# Reading an antibody interface on an Ascovirus MBL fold hydrolase

## The starting design and how it sits

The target is an MBL fold hydrolase from an unclassified Ascovirus, possibly just one domain of it.

Target sequence: MTTPIVNNDKYPMREISIDYGVDGNFTIYNLDPNNKVLKFVGVFKGARAEEMVKYNVRQVSSGVYMIWWYECRTSNIVHHVENFNTNTVYSTIFDRVNSIMYATKGNITNKILL

Starting antibody Fv: VH: EVQLVESGGGLVQPGGSLRLSCAASGFSFSGLILHWVRQAPGKGLEWVGWIYPYSGNADYADSVKGRFTISADTSKNTAYLQMNSLRAEDTAVYYCARDLNSRFYWGQGTLVTVSS VL: DIQMTQSPSSLSASVGDRVTITCRASQDIYYVLAWYQQKPGKAPKLLIYSADTLESGVPSRFSGSGSGTDFTLTISSLQPEDFATYYCQQSLRMPRTFGQGTKVEIK

Predicted structure:
């Protein structure tokens, strides 16, 4: 029997902004760190998106975090690997409706610690 | 230098029409939201609507829905507010503002007076 | 829509005074609140975003606090150039909504 990984890591930022260049930009608000609620607001590939979601987080090394969530409005599954040492984000998005995976890289242009 | 400059305000009779412009300089329209906000004389700030210039998607306050239309021409780096069926209560200074990560950065405004 | 209520509507204070303005949201907006300053005949200017973060170039005598539904703007030592009207704004949801404003007059 495989026990699911229960991850109680704390996401270290209250707020970050990510620039994906021509693909868009987002700001992520860590609204409730204890209950793991975030809001994202921005544009990706021409589409405006703004939603509150429950997130999961794991610290994978010093300054490097995996954070992921499910988007009820779009049925997307989003994973980020965020490196606060280099201010880089690797994002993968699984579009469940169309069975398409996207991958992109962004730069963290603003961050505020908890 | 980053600027938003509104123009096109003036005196118009009730039931008339007027088109305002919001010209941007020092930044590209692509990738951001533009808002129109108005302020009646001696009153507070009232949100009018927004547009995402890249897609043309827009939305409006209930008070102006059906009478006002927001559009943008990204080749001219300019947004527009078309105001139809104007009423006396539409008298206000109209500001455009760019929404940078939920922070508003404002133009200087243009006055619209609706009076007989 | 989320209603924003400011208090007081106006106040008078002397140079050097500590001034406090409050803002209450009709529902939980977490910390997604901004403060703007508007001087007569001018456009609003961003002072504070995300409840407590100073915008670049804003004097350190301005500070913000609060979360949830109750927020405060503080001017620690009022200066003559702080004569203005102050607005809070929630940015959690569309439409972005403003408080009715607080006019600060220098005695």
């Amino acid at each position: 029997m495989t026990t699911p990984i229960v991850n109680n890591d704390k996401y270290p930022m209250r707020e970050i902004s990510i620039d994906y260049g021509v693909d868009g930009n987002f700001t992520i608000y860590n609204l409730d760190p204890n209950n793991k609620v975030l809001k994202f607001v921005g544009v990706f590939k021409g589409a405006r998106a703004e939603e509150m979601v429950k997130y999961n987080v794991r610290q994978v090394s010093s300054g490097v975090y995996m954070i992921w969530w499910y988007e009820c409005r779009t049925s997307n599954i989003v994973h980020h690997v965020e490196n606060f040492n280099t201010n880089t984000v690797y994002s993968t998005i699984f579009d469940r409706v169309n069975s398409i995976m996207y991958a992109t890289k962004g730069n963290i242009t603003n961050k505020i610690l908890l | 230098e980053v600027q938003l400059v509104e123009s096109g305000g003036g005196l118009v009779q009730p039931g008339g029409s007027l088109r305002l412009s919001c010209a941007a300089s020092g930044f590209s329209f692509s990738g951001l939201i533009l808002h129109w906000v108005r302020q009646a004389p001696g009153k507070g700030l009232e949100w009018v609507g927004w547009i995402y210039p890249y897609s043309g998607n827009a939305d409006y306050a209930d008070s102006v829905k059906g009478r006002f239309t927001i559009s943008a021409d990204t080749s001219k780096n300019t947004a527009y507010l078309q105001m139809n069926s104007l009423r006396a209560e539409d008298t206000a200074v109209y500001y455009c503002a760019r929404d940078l990560n939920s922070r508003f950065y404002w133009g200087q405004g243009t006055l619209v007076t609706v009076s007989s | 829509d989320i209603q924003m209520t400011q208090s007081p509507s106006s106040l008078s204070a002397s140079v050097g005074d500590r001034v406090t303005i409050t803002c209450r949201a009709s529902q939980d907006i977490y910390y997604v609140l901004a403060w703007y300053q508007q001087k007569p005949g001018k456009a609003p200017k961003l002072l504070i975003y995300s409840a407590d973060t100073l915008e670049s170039g804003v004097p350190s005598r301005f500070s913000g606090s609060g979360s949830g539904t109750d927020f405060t703007l503080t001017i620690s030592s009022l200066q003559p150039e702080d004569f203005a009207t102050y607005y809070c704004q929630q940015s959690l949801r569309m439409p972005r909504t403003f408080g009715q404003g607080t006019k600060v007059e220098i005695k």

All structures and binding effects here are a prediction model's estimates, not measurements. Binder residues carry H: or L: for the heavy or light chain, target residues have no prefix, and numbering is sequential along each chain.

The Fv sits mainly on the target's strands. CDR-L1 covers Y29 and L31, CDR-L2 meets R14 and E15, and CDR-L3 faces K39, R48 and E50. CDR-H3 reaches T27 and Y29, while CDR-H1 and CDR-H2 lie by N25, V43, G46 and R48. Each variant is built on the incumbent, the best design so far, and compared with it.

## The light chain by R14 and Y29

Problem: What happens when H:I33E in CDR-H1 joins framework swap L:Y49N and L:S50Y in CDR-L2?

Solution: The variant scores far below the incumbent. H:I33 lay against R48, L:Y49 grazed N110 and I112, and L:S50 hydrogen-bonded to R14 and E15. The model cannot place the variant reliably, so its contacts are unknown. Tyrosine may crowd the serine's polar site, but no swap is isolated.

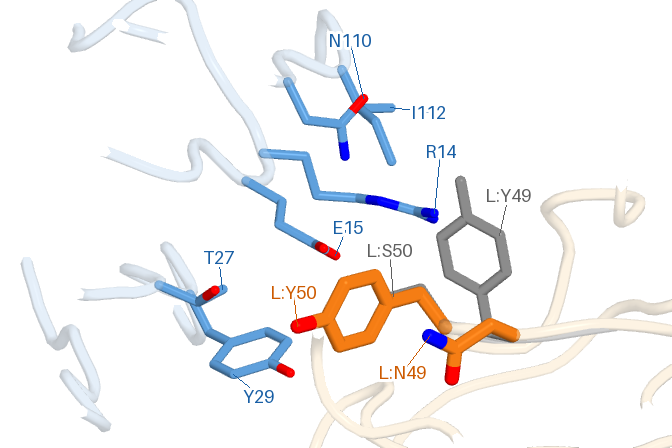
L:S50Y and L:Y49N near R14, E15, N110 and I112, overlaid on the earlier pose, with old side chains gray, new ones orange and target residues blue. In every panel, a dashed line is a polar contact in that particular model; a bond that most other predictions lack is treated as absent in the text.

Problem: How does L:V32W in CDR-L1 fare?

Solution: Predicted binding is greatly reduced. Valine rested against Y29, whereas the tryptophan variant has no dependable pose. The large indole probably does not fit there.

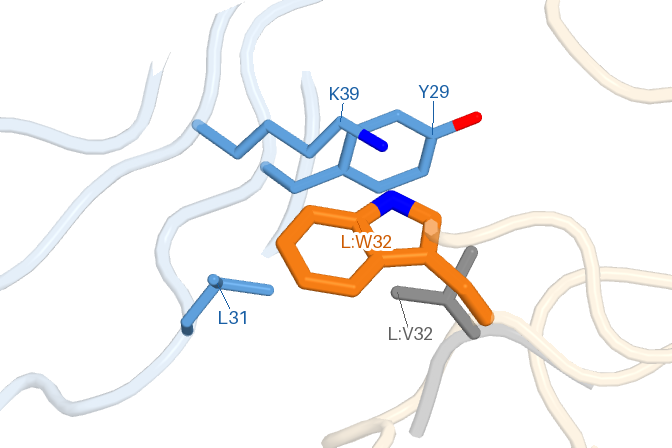
L:V32W near Y29, L31 and K39, overlaid on the earlier pose.

Problem: What about its neighbour, L:Y31I?

Solution: By the model, this variant is far less likely to bind. Tyrosine lay against R14 and Y29 and hydrogen-bonded to the backbone of R14 and N30. Isoleucine has neither ring nor hydroxyl, which may explain why no convincing pose emerges.

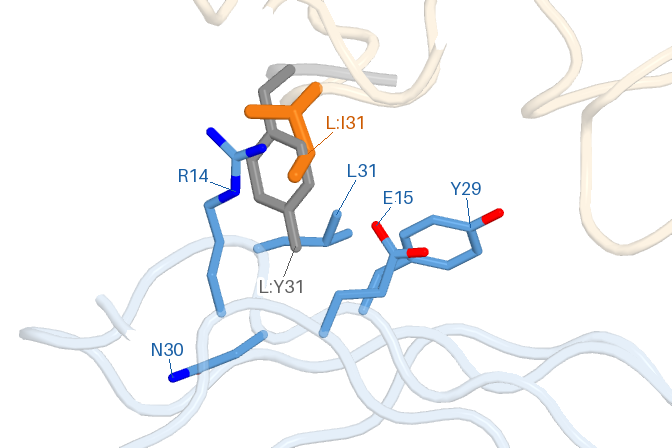
L:Y31I near R14, Y29 and N30, overlaid on the earlier pose.

## Charged and polar contacts across both chains

Problem: What follows from L:D52Y in CDR-L2 with L:R96K in CDR-L3?

Solution: The pair is expected to reduce affinity sharply, and the pose becomes uncertain. L:D52 formed a salt bridge with R14, and L:R96 with E50. Lysine keeps its charge while tyrosine loses the aspartate's, making L:D52Y the likelier, though unproven, cause.

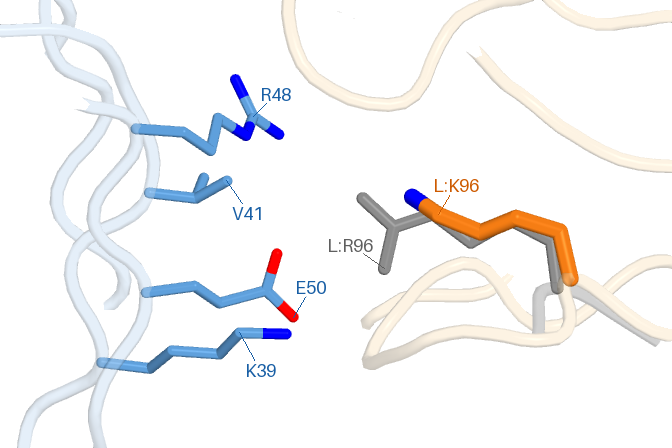
L:R96K near K39, R48 and E50, overlaid on the earlier pose.

Problem: How do H:Y52R in CDR-H2, H:N101D in CDR-H3 and L:L92F in CDR-L3 fare together?

Solution: They score far below the incumbent. H:Y52 covered V43 and G46, H:N101 hydrogen-bonded to T27 and Y29, and L:L92 touched L31 and K39. Added charge or bulk could disturb any of these, and without a trustworthy pose the cause stays open.

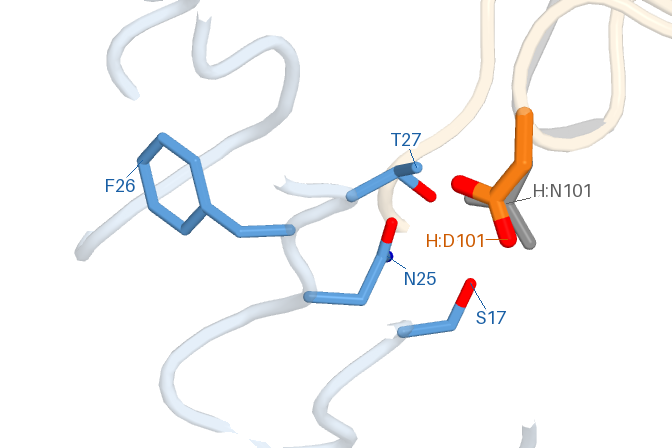
H:N101D near S17, N25 and T27, overlaid on the earlier pose.

Problem: What does L:R96Q do alone?

Solution: Predicted binding is essentially unchanged, and the incumbent stays. Arginine paired with E50 but also sat near positive K39 and R48. Glutamine makes no lasting contact, so lost attraction and relieved repulsion may cancel.

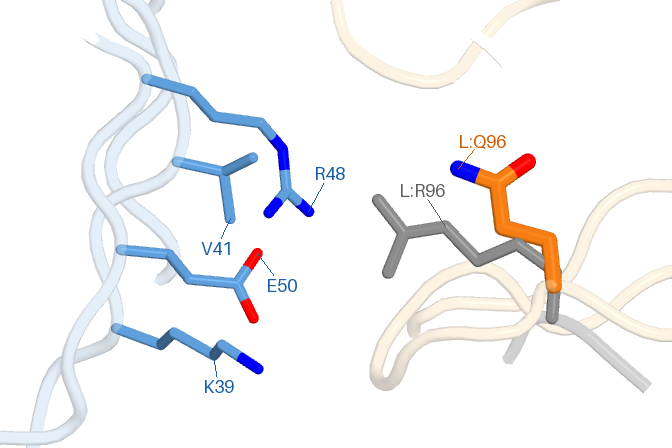
L:R96Q near K39, R48 and E50.

## The heavy-chain loops and their neighbours

Problem: What comes of H:Y54N in CDR-H2, H:N101R and L:R93L in CDR-L3?

Solution: The variant scores below the incumbent. Position H:54 loses contact with G46. H:R101 trades the T27 contacts for S17, keeping its backbone hydrogen bond to Y29, and L:93 remains peripheral. A new salt bridge from H:R103 to E15 evidently does not compensate, but blame cannot be assigned.

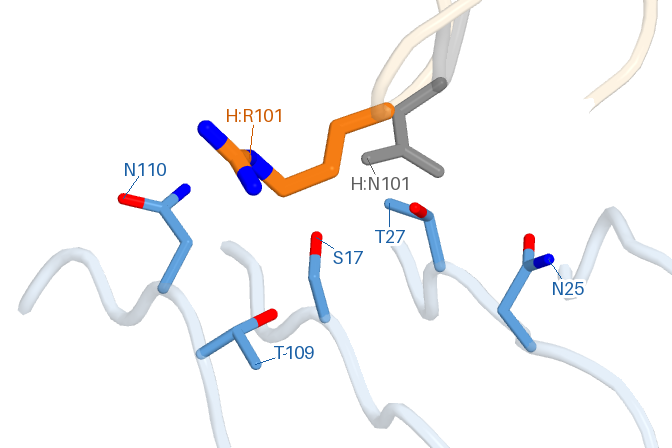
H:N101R near S17, N25 and T27.

Problem: How does H:Y52F fare with H:D99E in CDR-H3?

Solution: Predicted binding is improved, and this becomes the incumbent. Phenylalanine keeps V43 and G46 and adds A47 and R48, perhaps settling better without the hydroxyl. H:E99 brushes V41, where aspartate had no stable contact. H:S102 also gains packing against Y29, and H:R103 pairs with E15. Either swap could be responsible.

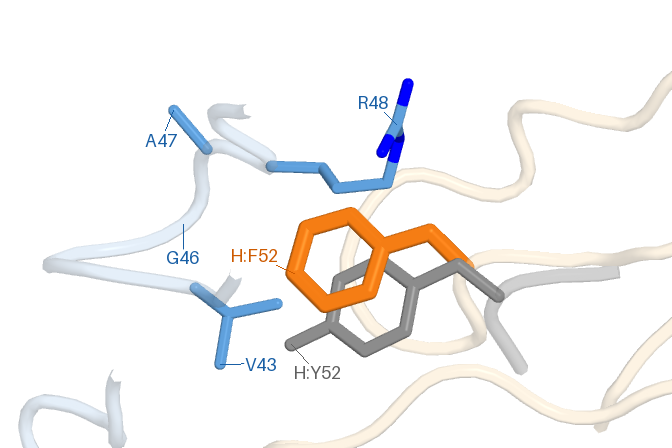
H:Y52F near V43, G46, A47 and R48.

Problem: What is the effect of H:G31D and H:I33D in CDR-H1, together with L:V32I?

Solution: The trio is expected to enhance affinity and is carried forward. H:D33 keeps the contact with R48 and adds a salt bridge, despite nearby negative E50. L:I32 reaches L31 as well as Y29. H:D31 gives up glycine's backbone hydrogen bond to N25, and H:F52 loses G46 and A47. The charge pairing and fuller hydrophobic contact are plausible contributors, though neither is isolated.

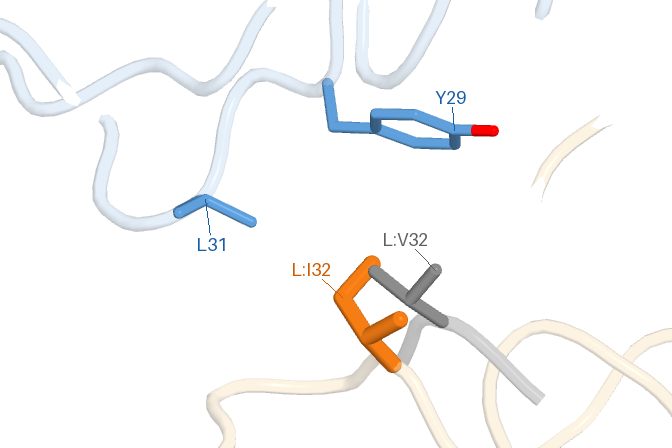
L:V32I near Y29 and L31.

Problem: What happens when H:N101R is paired with H:A58T in CDR-H2?

Solution: The variant scores above the incumbent and replaces it. Arginine stays against T27 but loses the hydrogen bonds to T27 and Y29, and H:58 has no persistent contact before or after. The contacts do not explain the gain. H:N101R earlier appeared in a losing variant, so its companions or background evidently matter.

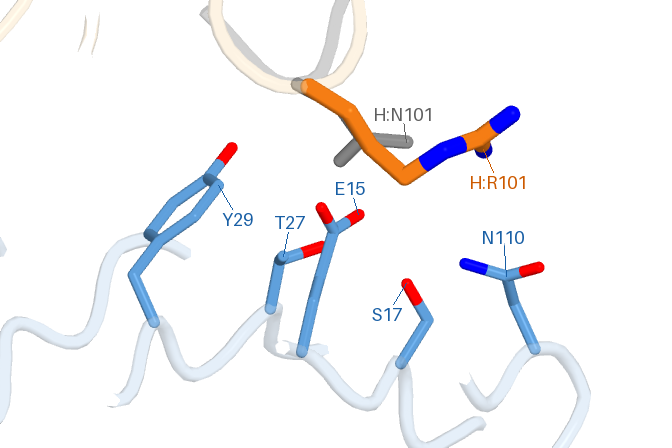
H:N101R near E15, T27 and Y29.

## CDR-L3 and CDR-H2

Problem: How does L:S91Y in CDR-L3 fare?

Solution: By the model, binding becomes less likely. Both residues hydrogen-bond to K39 through their backbone, and the ring adds no contact. Its bulk may strain the loop, though the contacts give no clear reason.

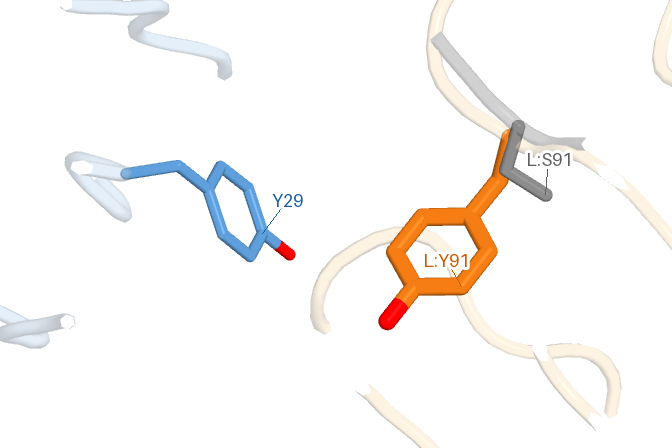
L:S91Y near Y29.

Problem: What if L:R96Q is combined with H:W50D in CDR-H2?

Solution: Predicted binding is greatly reduced. Tryptophan lay against R48, which aspartate only skims. The E50 salt bridge disappears, as does the L:S91 hydrogen bond to K39. L:R96Q alone was neutral, which points toward the lost tryptophan, although that was in an earlier background.

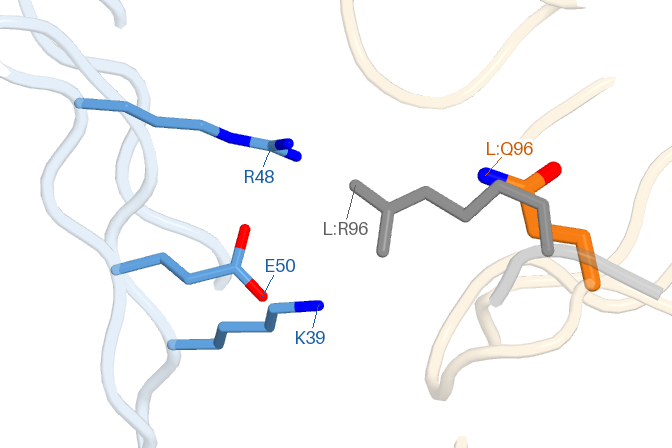
L:R96Q near K39, R48 and E50.

Problem: What does H:Y54T do by itself?

Solution: It scores above the incumbent and is kept. Threonine touches G46 just as tyrosine did, so the contacts leave the gain unexplained. A compact branched residue may suit this target loop, whereas asparagine, in an earlier combination, lost touch with it.

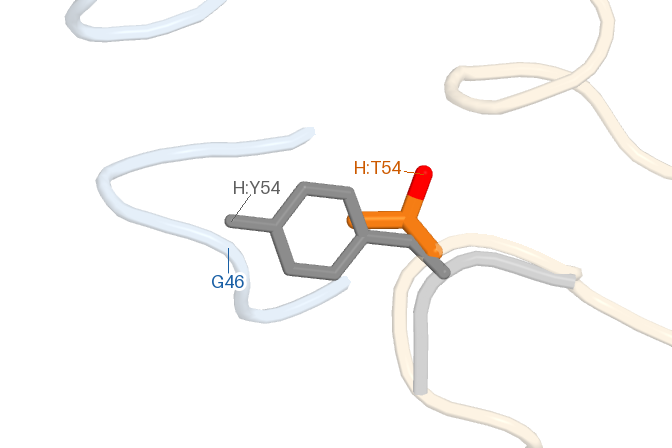
H:Y54T near G46.

## Around Y29, K39 and E50

Problem: How do H:S102Y in CDR-H3 and L:I32F fare together?

Solution: They are expected to reduce affinity greatly. Both rings keep the earlier packing and reach K39, but H:102 loses its hydrogen bonds to Y29, and L:Y31 its bond to the R14 backbone. Crowding around Y29 would fit the L:V32W result, though either ring could be responsible.

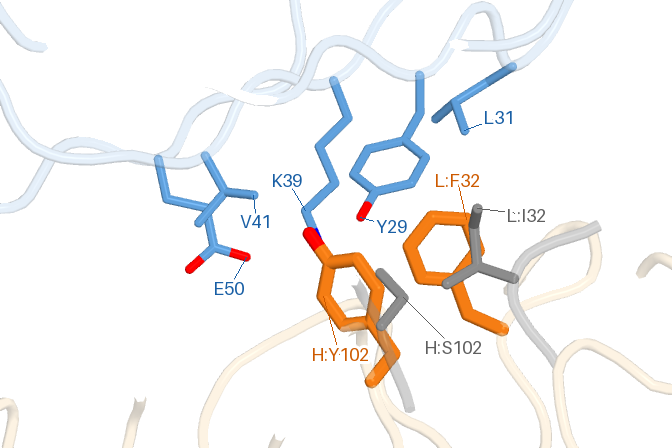
H:S102Y and L:I32F near Y29, L31 and K39.

Problem: What is the effect of L:R96L?

Solution: Predicted binding is reduced. Leucine gives up the E50 salt bridge and finds no replacement, while H:T54 leaves G46 and L:Y31 leaves Y29. Since glutamine was tolerated earlier, a nonpolar group may be unwelcome among these charges, or the arginine may matter more in this background.

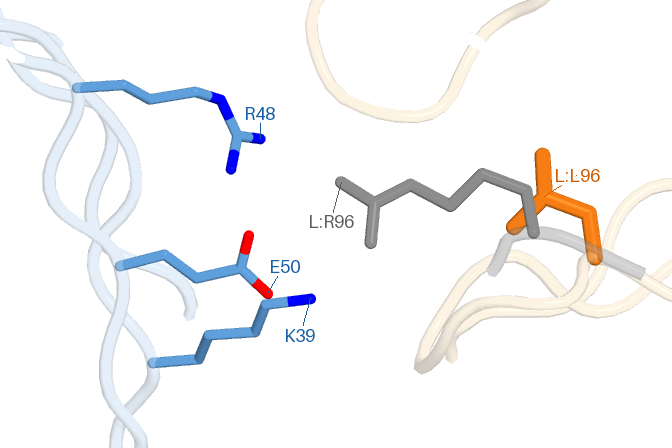
L:R96L near K39, R48 and E50.

## The resulting complex

The best design is the H:Y54T variant, which also carries H:G31D, H:I33D, H:Y52F, H:A58T, H:D99E, H:N101R and L:V32I. It scores far above the start, with a confidently predicted interface.

Final design: VH: EVQLVESGGGLVQPGGSLRLSCAASGFSFSDLDLHWVRQAPGKGLEWVGWIFPTSGNTDYADSVKGRFTISADTSKNTAYLQMNSLRAEDTAVYYCARELRSRFYWGQGTLVTVSS VL: DIQMTQSPSSLSASVGDRVTITCRASQDIYYILAWYQQKPGKAPKLLIYSADTLESGVPSRFSGSGSGTDFTLTISSLQPEDFATYYCQQSLRMPRTFGQGTKVEIK

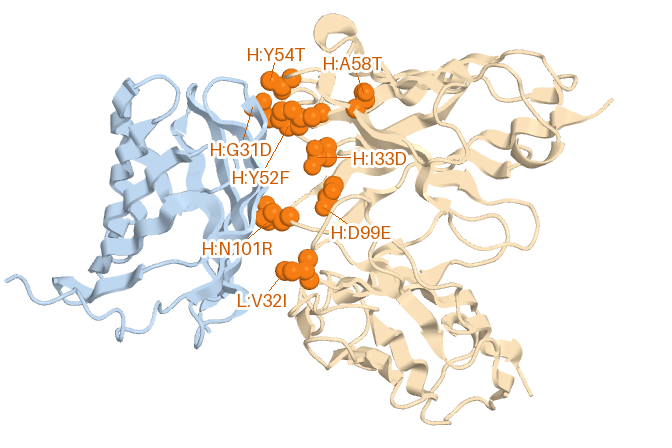
The whole final complex, with the target pale blue, the binder pale orange and side chains that differ from the start as orange spheres.

## What this target wants

Around Y29 and L31, the predictions favor tyrosine at L:31, a branched aliphatic residue at L:32 and a small hydrogen-bonding serine at H:102. At R14, the best design keeps the acidic L:D52 and the small L:S50. Along V43, G46 and R48, it uses aromatic H:W50 and H:F52, acidic H:D33 and compact H:T54. H:R101 lies against T27, and L:S91 and L:L92 hold K39 through their backbones. Facing E50, L:96 does best as a polar residue, arginine or possibly glutamine.

Single swaps argue against tryptophan at L:32, isoleucine at L:31, tyrosine at L:91 and leucine at L:96. Combined swaps more tentatively warn against rings at L:50 or H:102 and against losing H:W50 or L:D52. Overall, the predictions favor keeping the existing aromatic contacts and refining the fit without adding large rings near Y29.